User: A helix tyrosine stands out among the hydrophobic residues at this site on the DUF370 domain-containing protein from a Clostridiaceae bacterium.

Target: MAMYVNIGADIVMSAKNIIGVFDLDLLSAESVQPTNLKLLKMYEDSGFLHIIGDKIPRMAVLTLTGVWLSPLSPETLRQRLEKS

Starting minibinder: SKKEIAKKYKLNFKLHKLFVKQMNKSSKKKNPKNFQFFVDENGDATDPSDEGAKKALKKIEKKEEKAMKEDGIEKFEDFEEEFEAEFEEFLKQ

A model of the two together, with the target as the first chain:
Amino acid sequence: MAMYVNIGADIVMSAKNIIGVFDLDLLSAESVQPTNLKLLKMYEDSGFLHIIGDKIPRMAVLTLTGVWLSPLSPETLRQRLEKS
Amino acid sequence: SKKEIAKKYKLNFKLHKLFVKQMNKSSKKKNPKNFQFFVDENGDATDPSDEGAKKALKKIEKKEEKAMKEDGIEKFEDFEEEFEAEFEEFLKQ
Repeated sequence: MAMYVNIGADIVMSAKNIIGVFDLDLLSAESVQPTNLKLLKMYEDSGFLHIIGDKIPRMAVLTLTGVWLSPLSPETLRQRLEKS
Repeated sequence: SKKEIAKKYKLNFKLHKLFVKQMNKSSKKKNPKNFQFFVDENGDATDPSDEGAKKALKKIEKKEEKAMKEDGIEKFEDFEEEFEAEFEEFLKQ
């Protein structure tokens, strides 16, 4: 178990602060689930949306401080958390 | 003010609950082998499931309540009616 994990660029946080990790390709491509995009907009409007780096984001990390958009894939973050 | 701080905590809590529910729903319908996952109390990744979503919601609830108590906000119901009205208006946008 990793106590701290890099979630993209130079952003490191305690793994215990992470609630869930979500695939943005699924989120943005799901026309049957338009409320997912509205939820991200709600985080942005409230000031709880954090964008990591300058590359196209691949995952949304739900944490206690809001949602972080990261260019890392969910698979990469899961491997970092599991210590293989 | 304490009133504004309480509204931000309540909003954050509601958004987190909605997000967890929507993501769990999405994981079931589209691609069960998708790499989406929840993280438990120990910081370990767990596959999406109804049980995992319930644990995530409890984690959100517990930590939100603790943070509010540390800021001196001990009762949600003092602000709940105003918050619910503002949240419903926000959703209409």

Advisor: That is the target's Y43. All structures and binding effects here are computed, not measured. Mutations alter the parent, the best binder so far; the contact partners named are target residues.

User: Binder V39 meets I18 and pairs backbones with I19; L91 has no lasting contact. Is V39I/L91A binding stronger or weaker?

Advisor: Weaker, as predicted. Isoleucine keeps the pairing and adds side-chain contact with I19, but binder F19 loses L27. The cause is unclear.

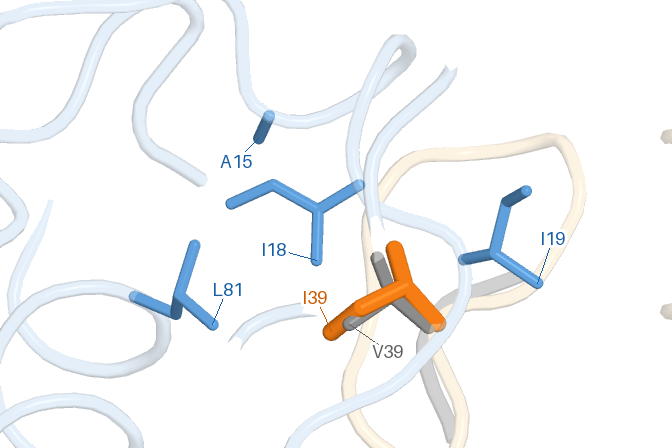
V39I near target I18 and I19, with the old side chain gray, the new orange and target residues blue. The close-ups each come from a single predicted structure, whose polar contacts are dashed; the discussion ignores those that don't recur across predictions.

User: Binder L15 rests against M42 and Y43, with a backbone hydrogen bond to Y43; A45 touches R78. Does L15I/A45E weaken the interaction?

Advisor: Yes, greatly, in the model. Isoleucine loses that bond, and glutamate lands near E82. Altered packing or charge repulsion could be responsible.

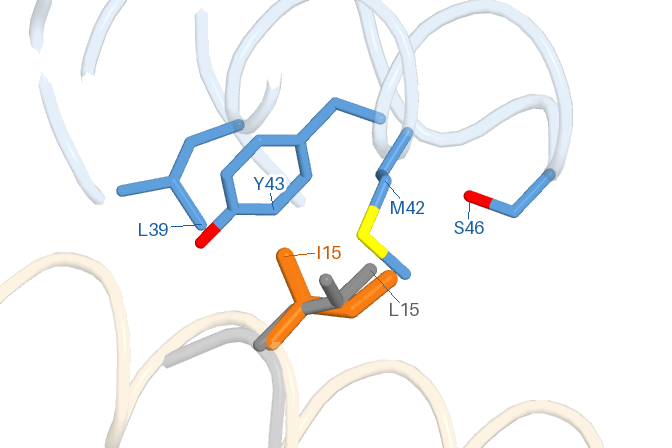
L15I beside target M42 and Y43.

User: Binder F19 nestles among F22, L27 and L62; loop residue F35 grazes P74 and E75. Is F19W/F35K likely to harm binding?

Advisor: No, likely neutral. Tryptophan trades L27 for L39 and L40, and lysine forms salt bridges with D23 and E75. Losses, including binder L15's hydrogen bond, may offset these gains.

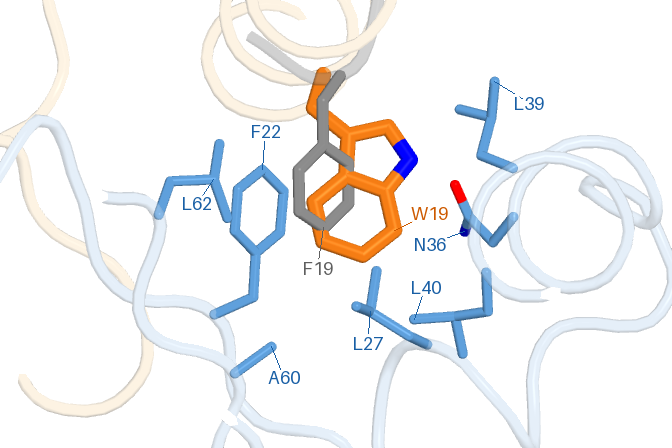
F19W among target F22, L39, L40 and L62.

User: Binder D47 forms a salt bridge with R78. How does F19W/D47E affect recognition?

Advisor: Predicted recognition is essentially unchanged. Glutamate keeps the bridge, while tryptophan leaves F22 and L27 for L39, L40 and Y43. This hydrophobic pocket apparently accommodates either aromatic.

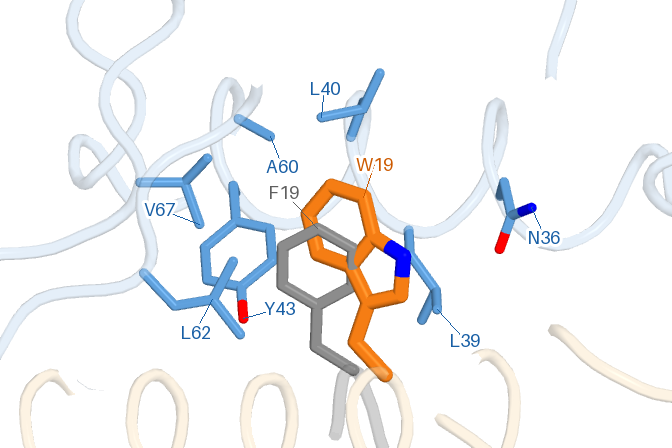
F19W among target L39, L40 and Y43.

User: On the binder's strands, F38 skims I19, G20 and F22, and T46 skims R78. Stronger or weaker with F38I/T46D?

Advisor: Computed binding is weaker. Both positions stay peripheral, but binder Q36 loses its hydrogen bond to D23's backbone, suggesting an indirect effect.

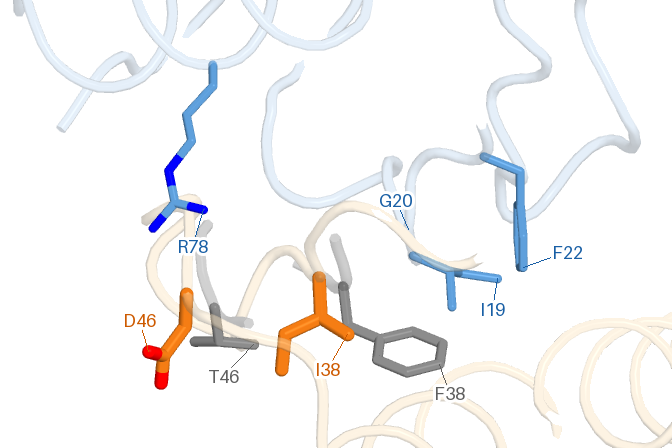
F38I and T46D near target I19, F22 and R78.

User: Binder L18 touches L39, and G43 brushes M1 and K16. Does L18Y/G43Y weaken the interaction?

Advisor: Yes, sharply in the prediction, which yields no reliable bound arrangement. Either added ring might crowd its surroundings.

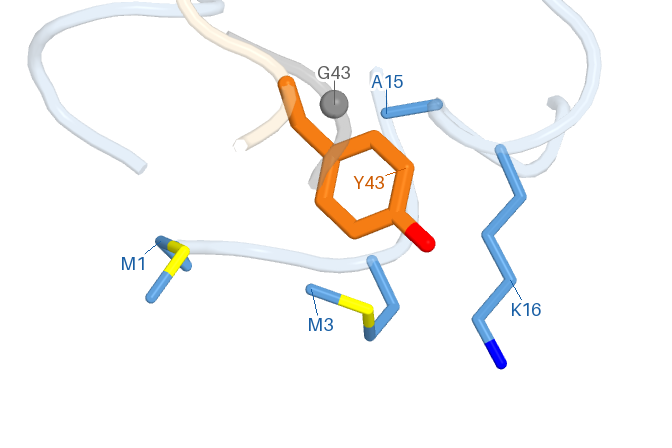
G43Y near target M1, A15 and K16.

User: Binder N12 touches F48. F37 pairs backbones with V21 and contacts P74, L77, R78 and L81. Is N12L/F37A likely harmful?

Advisor: No, likely beneficial, and it becomes the parent. Leucine offers F48 a hydrophobic partner. Alanine retains the pairing and R78 contact, while binder Q36 gains a backbone hydrogen bond to R78. Less bulk may let the strand settle, though either mutation could explain the gain.

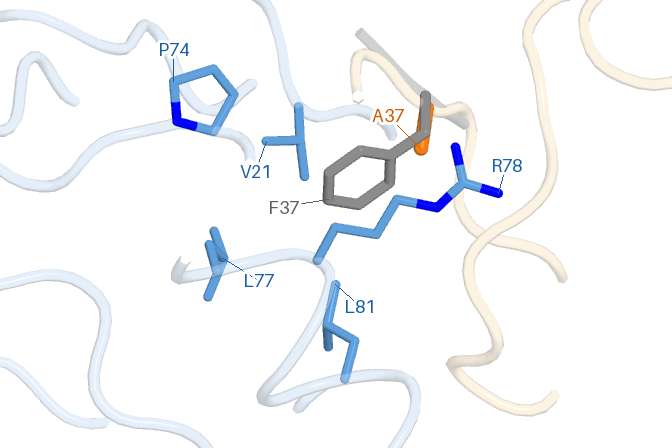
F37A facing target V21, P74 and R78.

User: Binder H16 touches L62 and hydrogen-bonds to Y43 and the T63 and L64 backbones; K58 has no regular partner. What does H16N/K58E do to recognition?

Advisor: It looks about the same in the model. Asparagine preserves the Y43 and T63 bonds, perhaps the essential ones, while glutamate finds no partner.

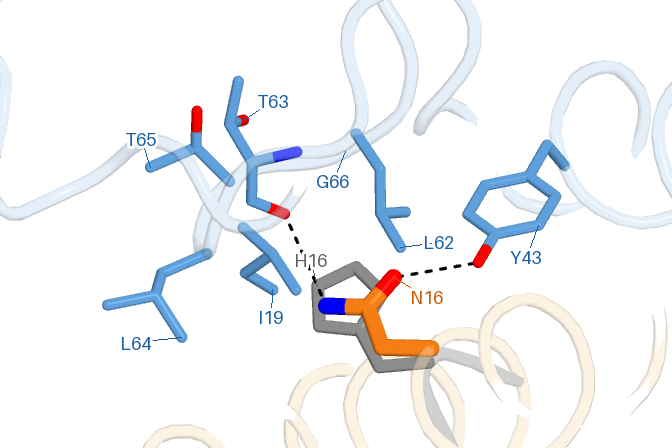
H16N beside target Y43, L62 and T63.

User: Binder M23 lies against F22, L27 and N36; F90 lacks a stable contact. Is M23Q/F90I stronger or weaker?

Advisor: Weaker, by prediction. Glutamine hydrogen-bonds to N36 and isoleucine reaches M42, but binder Q36 loses D23. A polar amide may suit the greasy F22 and L27 poorly.

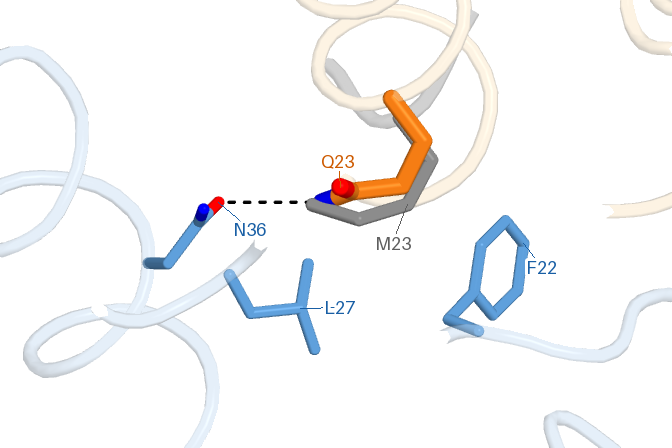
M23Q near target F22, L27 and N36.

User: Binder L15 still leans on M42 and Y43, and loop residue E41 grazes K16. Does L15A/E41L weaken the interaction?

Advisor: Yes, the predicted loss is large, and the binder's placement becomes uncertain. Alanine may leave leucine's space unfilled, although E41L could contribute.

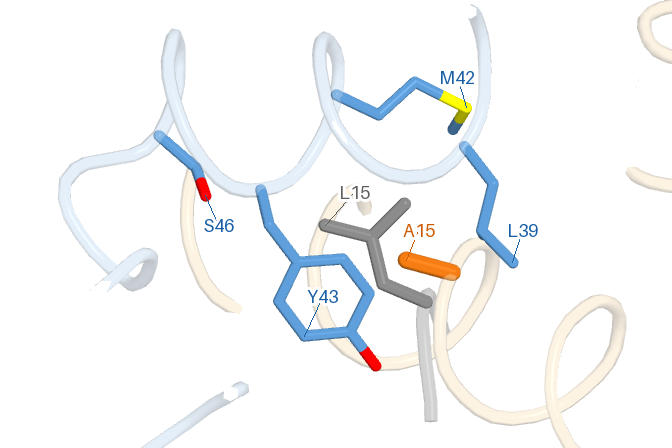
L15A opposite target M42 and Y43.

User: Binder H16 bonds to Y43, T63 and L64, while loop residue K30 has no consistent partner. Is H16N/K30N likely harmful?

Advisor: No, likely beneficial, so both mutations carry forward. N16 again holds Y43 and T63, and N30 just brushes L26. Since H16N/K58E was neutral, the accompanying mutation seems to matter, but contacts don't show why.

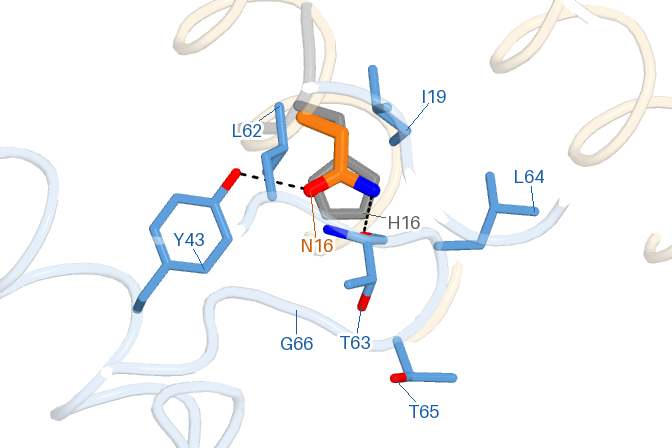
H16N near target I19, Y43 and T63.

User: Binder A37 pairs with V21 and touches R78; F90 now meets T35 and K38. How does A37P/F90L affect recognition?

Advisor: Predicted recognition suffers badly. Leucine keeps those contacts, but proline loses its own. Lacking a backbone NH, it probably breaks the strand pairing.

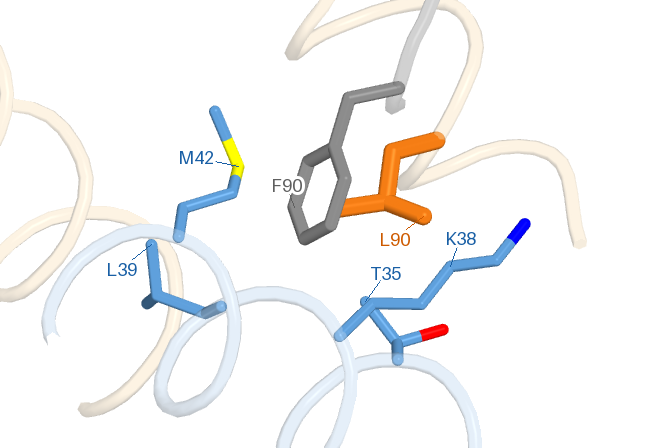
F90L beside target T35 and K38.

User: Binder K29 skims S31 and V32, and A37 adjoins V21 and R78. Stronger or weaker with K29A/A37F?

Advisor: Modelled binding is weaker. A29 has no lasting contact. The restored ring regains P74 and L81, yet binder Q36 loses its D23 and R78 hydrogen bonds, again suggesting that bulk here is costly.

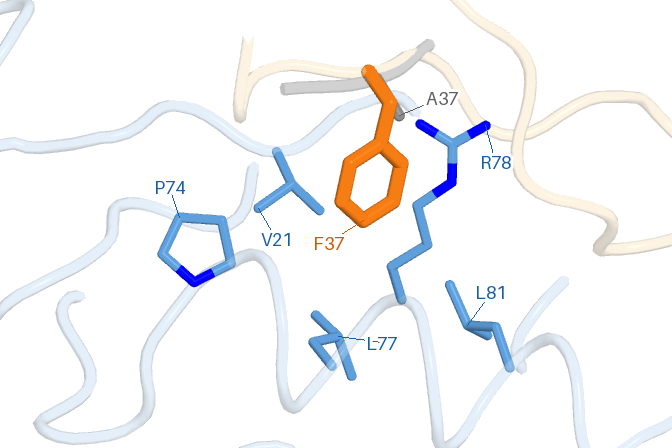
A37F among target V21, P74, R78 and L81.

User: Binder F35 now covers P74 and E75, and K59 hydrogen-bonds to the K16 and I18 backbones. Does F35W/K59V weaken the interaction?

Advisor: Yes, according to the model. Tryptophan shifts away, only grazing V21 and D23, and valine cannot make lysine's bonds. Either loss could matter.

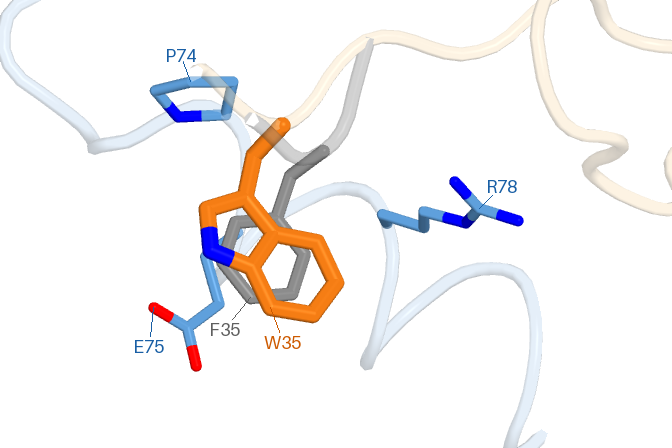
F35W with target P74, E75 and R78.

User: Binder L12 contacts F48 and T65; F19 spans the pocket from F22 and L27 to Y43. Is L12Y/F19L likely harmful?

Advisor: Yes, likely very harmful. Tyrosine adds hydrogen bonds to the T63, L64 and G66 backbones, but binder N16 loses T63, and leucine misses F22, L27 and L40. Tyrosine may displace N16, or leucine may underfill the pocket.

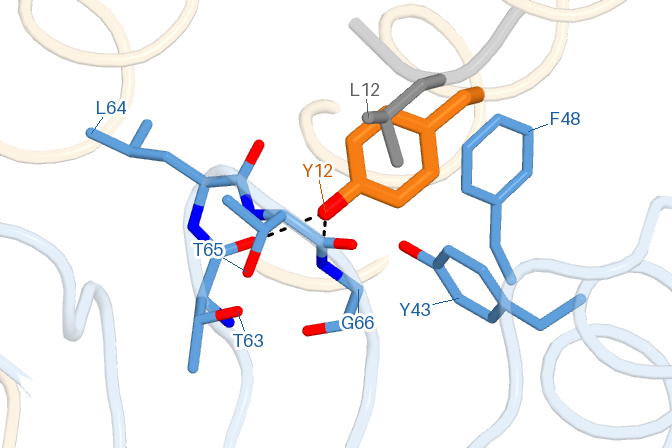
L12Y near target F48, T63 and G66.

User: Binder L15 meets M42 and Y43, and A37 meets V21 and R78. What does L15W/A37Q do to recognition?

Advisor: It suffers in the prediction. Both positions keep their partners, but binder F35 moves from P74 and E75 toward D23 and L26. Extra bulk at either position may disturb the fit.

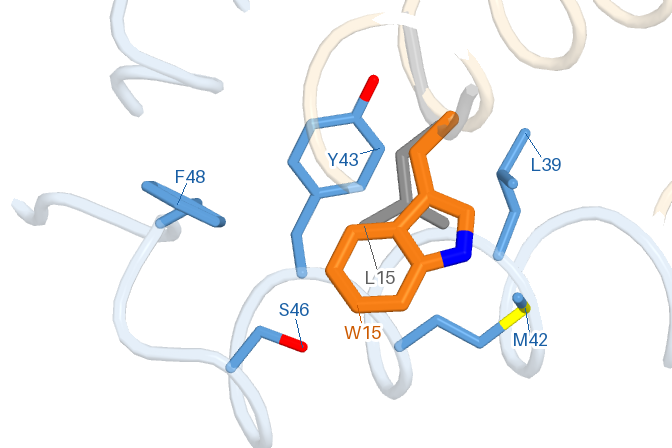
L15W beside target M42 and Y43.

User: Which design is best overall?

Advisor: N12L/H16N/K30N/F37A, predicted to bind far better than the start, with a confidently modelled interface.

Final binder: SKKEIAKKYKLLFKLNKLFVKQMNKSSKKNNPKNFQAFVDENGDATDPSDEGAKKALKKIEKKEEKAMKEDGIEKFEDFEEEFEAEFEEFLKQ

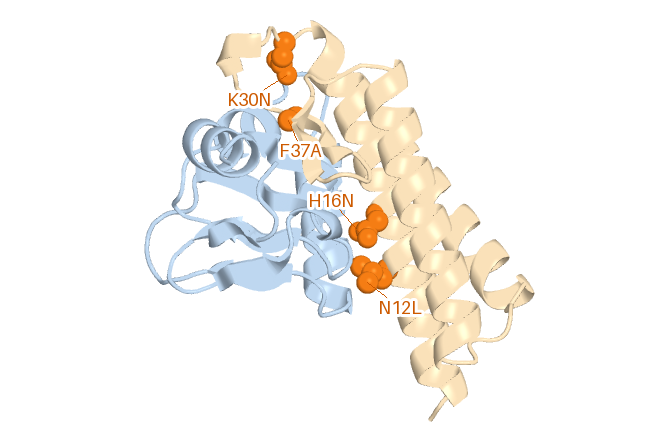
The final complex, target pale blue and binder pale orange, with changed side chains as orange spheres.

User: What does this target want from a binder?

Advisor: The predictions favor a largely hydrophobic helix face: leucine at binder 12 against F48, leucine at 15 against M42 and Y43, an aromatic at 19 in the pocket, and methionine at 23 over F22 and L27. Position 16 suits asparagine or histidine, bonding to Y43 and T63.

They also favor a strand pairing with target V21 and I19, with alanine at binder 37 and valine at 39, supported by hydrogen bonds from Q36 and K59 and an acid at 47 facing R78.

They disfavor proline or bulk at 37, replacing L15, shrinking F19 and placing an acid near target E82. Mutations always came in pairs, so each individual preference remains an inference.